The target is the eukaryotic glycine cleavage system H protein, a small carrier that shuttles reaction intermediates during glycine breakdown.

Target sequence: MLSRVFRSAVRSPALARRSFATKFTPEHEYLIINGNEATVGITDFAQTALGDIVYVDLPSVGQKFAKGESFGSVESVKAASDVYAPASGEVIEVNEVLAASPELVNESPLENGWFMKIKLTNPAETSELLDEAAYQKHCDEADH

The site spans several strands and their neighbouring loops and helices, mixing exposed hydrophobic side chains with acidic ones. Against it lies a two-helix minibinder of 63 residues.

Starting binder sequence: MSRRERVNKILVAIMRLILREMVEEFKKVPPGSEERKRMKREMRRVAKALRKIREAVLELVDQ

The predicted pose of the binder on its target:
């Protein structure tokens, strides 16, 4: 019979609990890792500090970035802030809804307010990033 | 909701509309072109001016 190319899909949230590794930069970007792909955005700490987001400048699909390279910027009522790639990768998807609805970055930074998805080109780099506990400690120190 | 919060929500909505229009225009120009770079710089200058206007209006509302 035919060889099957099986793509895994999560179909039932109640039975398929995924625990993706989430990594962070000291500059408050996050990287939610799923296999050799990852989702990039800014944290709740970052969106709170920025205030109301009015525009997000994002790259194009197919662009490549090195870890630490600026991939875009965020405009808020307070300031413009560059955003930096947490890990080296090639852009495979951009959240196009942010053009019309930049407030999603404030309202839902981790779910609907994501910026881009990348294919990791050097996955070993992710071990250099902050895990959740280290990132929380980083945020606590920034408050004092 | 306070008067200041209502006025701020209106100002933010105006900023988003203006900047969205500018972005839609510069996206019609090829990525990496000199014209697109110039339009992005102009958009950032407009965003800076809109922030100053917002601050000034809210300061008057607070009086």
């Amino acid at each position: 019979m035919l060889s099957r190319v099986f793509r895994s899909a999560v179909r039932s949230p109640a039975l398929a609990r995924r625990s993706f590794a989430t990594k962070f930069t000291p500059e408050h970007e996050y990287l939610i890792i799923n296999g050799n792909e990852a989702t990039v955005g800014i944290t709740d700490f970052a969106q709170t500090a920025l205030g109301d987001i009015v525009y997000v400048d994002l790259p194009s699909v197919g662009q490549k970035f090195a870890k630490g390279e600026s991939f875009g910027s965020v405009e808020s009522v307070k300031a413009a802030s560059d955003v930096y790639a947490p890990a080296s990768g090639e852009v495979i998807e951009v959240n196009e809804v942010l053009a019309a609805s930049p407030e999603l970055v404030n309202e839902s930074p981790l779910e609907n307010g994501w910026f881009m998805k990348i294919k990791l080109t050097n996955p070993a780099e992710t071990s250099e990033l902050l895990d959740e506990a280290a990132y929380q400690k980083h945020c606590d120190e920034a408050d004092h | 909701m306070s008067r200041r919060e209502r006025v701020n929500k209106i100002l933010v909505a105006i900023m988003r509309l203006i900047l969205r229009e500018m972005v839609e225009e510069f996206k019609k120009v090829p990525p990496g072109s000199e014209e697109r770079k110039r339009m992005k710089r102009e958009m950032r200058r407009v965003a800076k001016a809109l922030r100053k206007i917002r601050e000034a209006v809210l300061e008057l509302v607070d009086q």

The target's Val54, Tyr55 and Val77 offer nonpolar surface, while its Asp52, Asp57 and Glu75 carry negative charge. Every structure here is computed, and every binding outcome is inferred from those models rather than measured. Each variant makes one change to the working design, meaning the best binder so far.

## Phenylalanine 26 to methionine

If phenylalanine 26 were changed to methionine, would predicted binding suffer?

Result: No, it would improve. In the binder's first helix, Phe26 only grazes the target's Tyr55 and Asp57, and methionine grazes Asp57 alone. Elsewhere, binder Lys40 gains packing against target Asp57, while binder Met15 loses contact with target Val77. A slimmer, more flexible side chain may let its neighbours settle better. Met26 is carried forward.

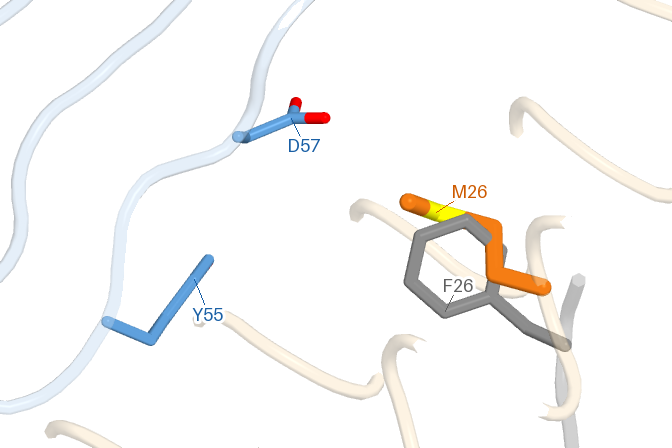
Phenylalanine 26 to methionine, with the old side chain gray, the new one orange, and target Tyr55 and Asp57 blue. The close-ups each come from a single predicted structure, whose polar contacts are dashed; only those that persist from model to model count as bonds in the text.

## Lysine 40 to leucine

What is the predicted binding outcome of changing lysine 40 to leucine?

Result: A large reduction. Lys40, in the binder's second helix, both rests against the target's Asp57 and forms a salt bridge with it. Leucine keeps the packing but has no charge, which suggests that the charge pairing is the valuable part. The working design keeps lysine.

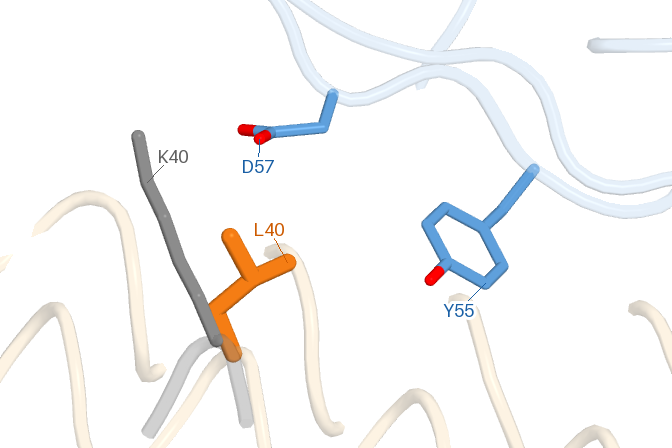
Lysine 40 to leucine, beside target Tyr55 and Asp57.

## Asparagine 8 to aspartate

Is it fair to say that the asparagine 8 to aspartate variant outperforms the working design in modelled binding?

Result: No, it underperforms by a wide margin. The binder's Asn8, in the first helix, brushes target Asp52, whereas aspartate finds no stable partner. Binder Val12, Met15 and Arg16 lose packing against target Asp52, Val54 and Pro102 respectively, although binder Arg20 gains a hydrogen bond to the backbone of target Ala99. Repulsion between the two aspartates plausibly shifts this helix. Asn8 stays.

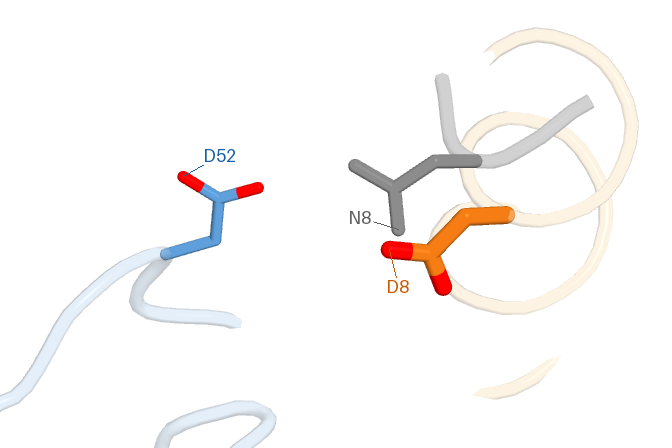
Asparagine 8 to aspartate, near target Asp52.

## Arginine 16 to isoleucine

Can changing arginine 16 to isoleucine be regarded as beneficial for engaging the target?

Result: No, it is predicted to be highly detrimental. From the binder's first helix, Arg16 hydrogen-bonds to the backbone of target Ile53 and lies against target Val54, Pro102 and Glu103. Isoleucine retains only Val54, and binder Leu19 loses target Tyr55. Binder Val12 and Met15 pick up target Val77, but this apparently cannot replace arginine's reach and polar tip. Arg16 stays.

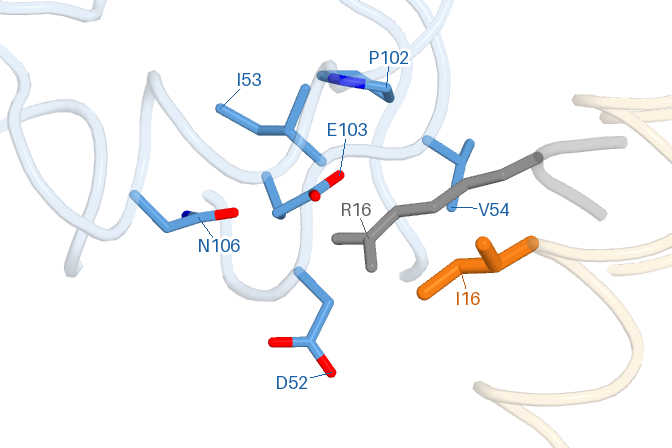
Arginine 16 to isoleucine, with target residues including Ile53, Val54, Pro102 and Glu103.

## Arginine 51 to glutamine

Does changing arginine 51 to glutamine leave predicted affinity intact?

Result: No, it drops sharply. Arg51, in the binder's second helix, forms a salt bridge with target Glu75, hydrogen-bonds to the backbone of target Ser76, and runs along target Val77, Lys78 and Ala79. The glutamine variant cannot be placed reliably on the target. A shorter, neutral side chain probably cannot sustain this network, and the change is dropped.

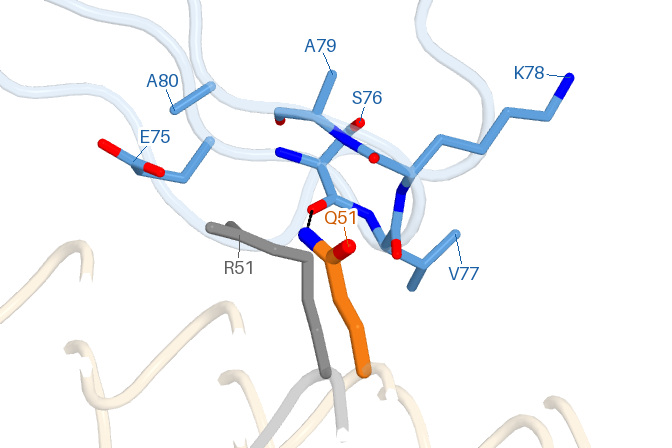
Arginine 51 to glutamine, beside the target stretch from Glu75 to Ala80.

## Alanine 47 to tyrosine

If alanine 47 were changed to tyrosine, would modelled binding suffer?

Result: Yes, severely. The binder's Ala47, in the second helix, touches target Glu75. Tyrosine adds packing with target Val54 and Ala80 and hydrogen bonds to the backbone of target Ser76 and Ala79. However, binder Lys40 and Arg51 lose packing against target Asp57 and Lys78 respectively, and binder Arg44 loses its hydrogen bond to target Ser73. The large ring may win its contacts at its neighbours' expense, and it is not kept.

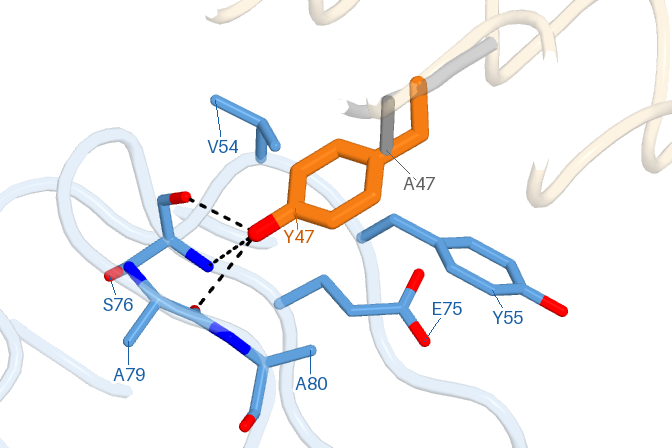
Alanine 47 to tyrosine, with target residues including Val54, Glu75, Ser76, Ala79 and Ala80.

## Methionine 43 to isoleucine

What happens to predicted binding when methionine 43 changes to isoleucine?

Result: An improvement. Both side chains sit against target Tyr55 from the binder's second helix. Binder Arg44 trades its hydrogen bond to target Ser73 for a salt bridge with target Asp57, and binder Met15 regains target Val77. The stiffer, branched isoleucine may seat the helix more favorably. Ile43 joins Met26 in the working design.

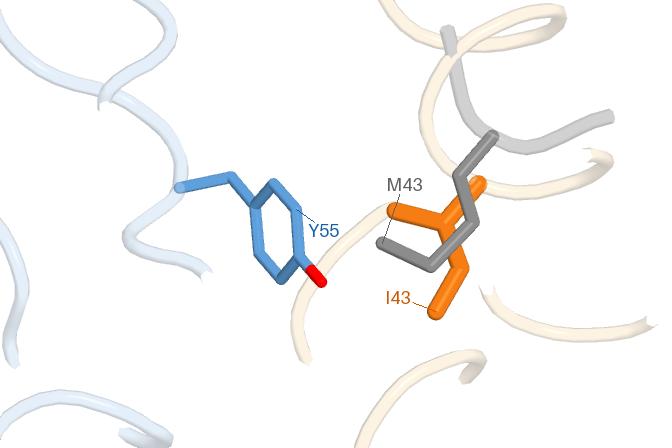
Methionine 43 to isoleucine, beside target Tyr55.

## Arginine 54 to methionine

Is the arginine 54 to methionine variant expected to outperform the working design?

Result: No, its predicted binding is far weaker. Either residue at this second-helix position lies against target Val77, so the contacts do not explain the loss. One possibility is that arginine's positive charge helps near an acidic surface even without a salt bridge. The binder keeps Arg54.

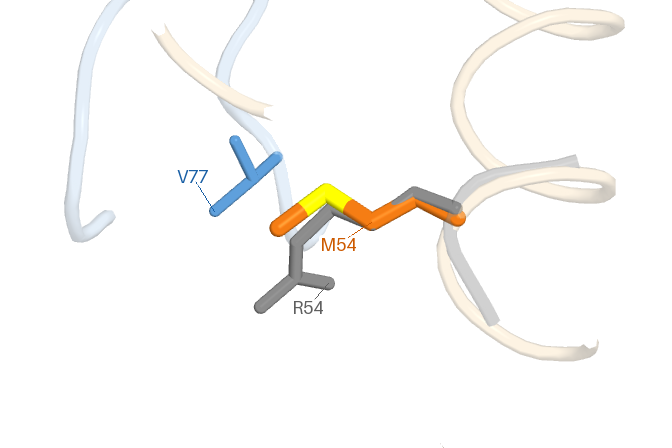
Arginine 54 to methionine, beside target Val77.

## Lysine 40 to histidine

Can changing lysine 40 to histidine be considered helpful for modelled binding?

Result: No, it is strongly detrimental. Histidine hydrogen-bonds to target Tyr55 and Asp57 but gives up lysine's salt bridge and packing. Binder Arg44 switches its salt bridge from target Asp57 to Glu75, and binder Ala47 loses contact with that glutamate. Histidine is mostly neutral, so this result, like the leucine one, suggests a need for positive charge here. Lys40 stays.

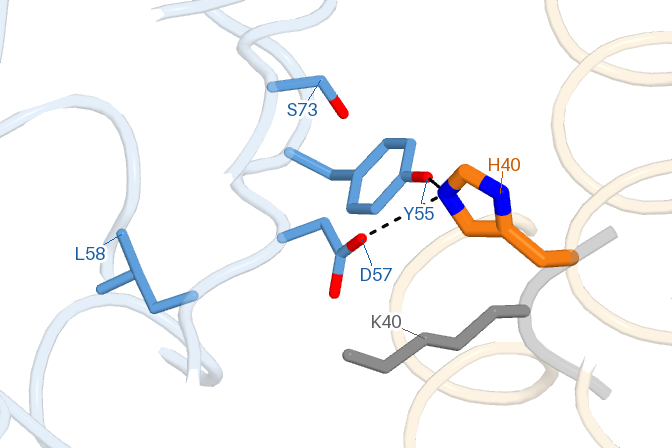
Lysine 40 to histidine, with target Tyr55, Asp57, Leu58 and Ser73.

## Alanine 47 to isoleucine

Does changing alanine 47 to isoleucine leave predicted affinity where it is?

Result: No, it increases greatly. Isoleucine keeps the contact with target Glu75 and also reaches target Tyr55, while binder Arg16 loses its packing against target Pro102. Compared with tyrosine at this position, a medium-sized hydrophobic side chain seems to fill the space without disturbing the second helix's other contacts. Ile47 is carried forward.

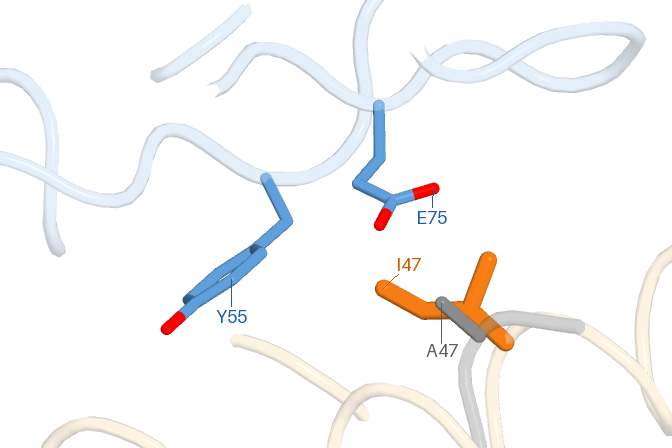
Alanine 47 to isoleucine, beside target Tyr55 and Glu75.

## Leucine 60 to glutamate

If leucine 60 were changed to glutamate, would computed binding suffer?

Result: No, it would hold about steady. This position lies near the end of the binder's second helix, where neither residue makes lasting contact with the target. That probably explains why such different chemistry matters so little. The working design keeps Leu60.

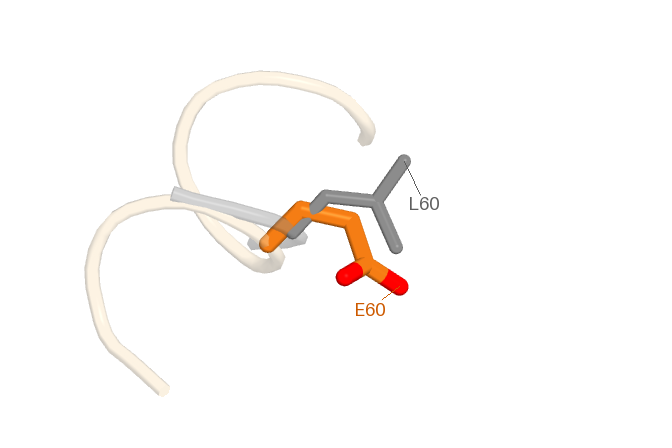
Leucine 60 to glutamate, with no target residue close enough to be drawn.

## Methionine 15 to tryptophan

What is the expected binding outcome of changing methionine 15 to tryptophan?

Result: A reduction. Both residues reach target Val54 and Val77 from the first helix. Binder Asn8 gains a hydrogen bond to target Asp52, but binder Arg16 loses its packing against target Val54 and a hydrogen bond to target Asn106. The bulky ring may crowd that neighbouring arginine. Met15 stays.

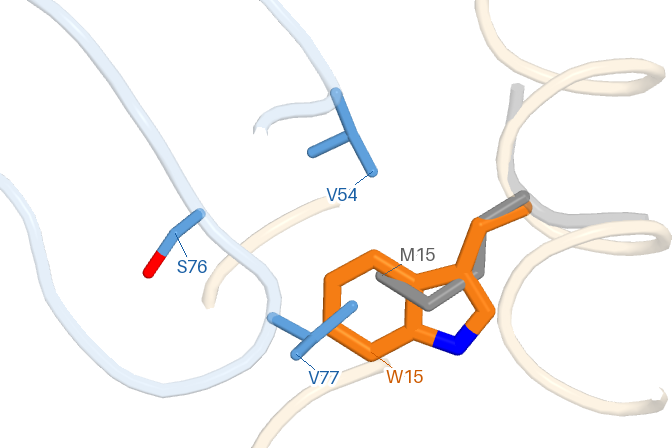
Methionine 15 to tryptophan, with target Val54, Ser76 and Val77.

## Arginine 51 to tyrosine

Is it fair to say that the arginine 51 to tyrosine variant beats the working design in predicted binding?

Result: No, it falls far behind. Tyrosine still covers target Val77 and Lys78, but the salt bridge to target Glu75 disappears, as do the hydrogen bonds to the backbone of target Ser76 and Ala79. As with glutamine, losing arginine's charged, hydrogen-donating tip is the likely cause. Arg51 stays.

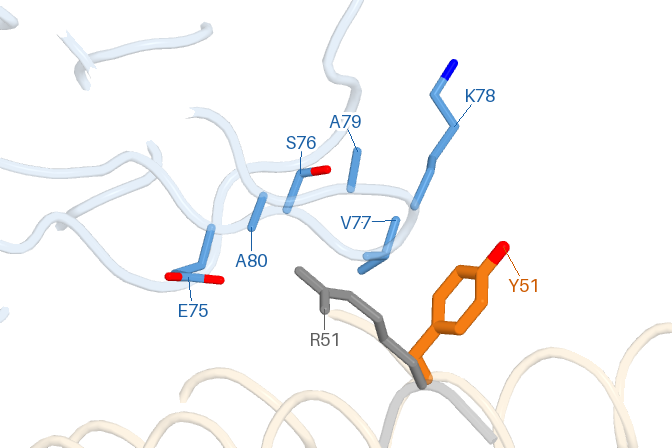
Arginine 51 to tyrosine, alongside target residues Glu75 through Ala80.

## Leucine 19 to valine

Can changing leucine 19 to valine be regarded as beneficial for engaging the target?

Result: No, it is predicted to be inconsequential. In the binder's first helix, leucine touches target Val54, whereas valine touches target Tyr55. Binder Ile47 picks up the Val54 contact, so the hydrophobic patch seems to remain similarly covered. The working design retains Leu19.

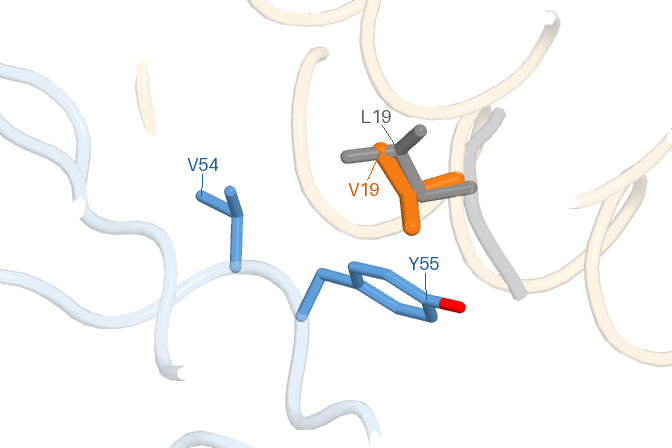
Leucine 19 to valine, beside target Val54 and Tyr55.

## Isoleucine 43 to leucine

Does changing isoleucine 43 to leucine leave modelled affinity intact?

Result: Yes, it is essentially intact. Leucine meets target Tyr55 as isoleucine does. Either branched aliphatic side chain appears to suit that ring, wherever the branch falls. With nothing gained, the binder keeps Ile43.

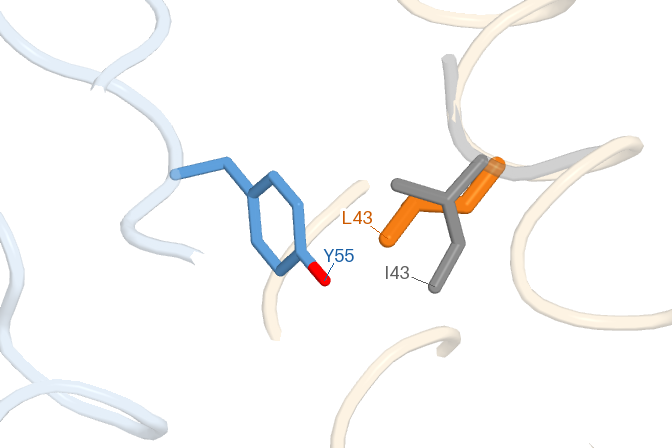
Isoleucine 43 to leucine, next to target Tyr55.

## Arginine 51 to proline

If arginine 51 were changed to proline, would predicted binding suffer?

Result: Yes, heavily. The model finds no dependable bound arrangement, so there are no new contacts to interpret. Like glutamine and tyrosine, proline cannot form a salt bridge with target Glu75. It also lacks a backbone amide hydrogen and may distort the helix. Arg51 remains.

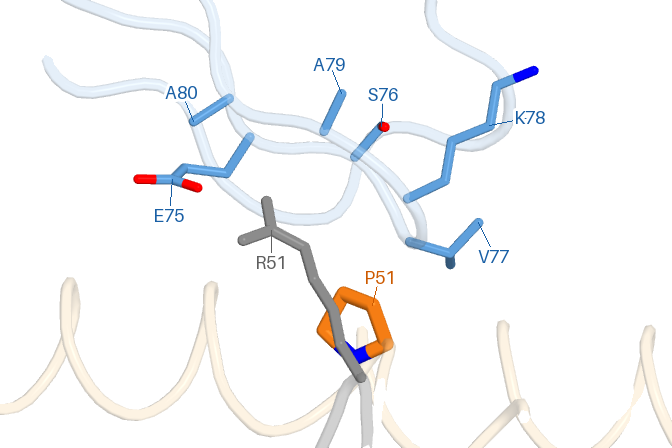
Arginine 51 to proline, laid onto the earlier design's pose beside target Glu75 through Ala80.

## What this target wants

The best design combines phenylalanine 26 to methionine, methionine 43 to isoleucine and alanine 47 to isoleucine. It is predicted to bind far better than the start, with a confidently modelled interface.

Final binder sequence: MSRRERVNKILVAIMRLILREMVEEMKKVPPGSEERKRMKREIRRVIKALRKIREAVLELVDQ

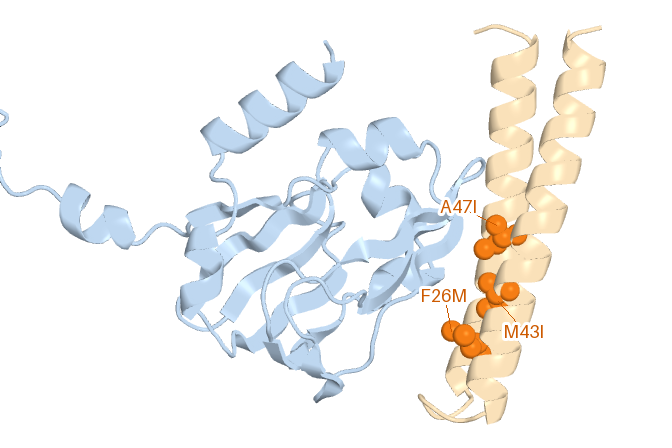
The final complex, with the target pale blue, the binder pale orange, and side chains that differ from the start as orange spheres.

The predictions favor moderately sized hydrophobic side chains over the target's Val54, Tyr55 and Val77. On the binder, that means methionine at 15, leucine or valine at 19, isoleucine or leucine at 43, and especially isoleucine at 47. At the edge, position 26 fares better with methionine than phenylalanine.

Around this core, they favor long, positively charged binder residues: Lys40 paired with target Asp57, Arg51 with target Glu75 and the adjoining backbone, Arg16 with the backbone of target Ile53, and Arg54 beside target Val77.

They argue against removing those charges, placing an acid at binder position 8 near target Asp52, or putting large aromatic rings at binder positions 15 and 47, even when a ring makes extra contacts of its own.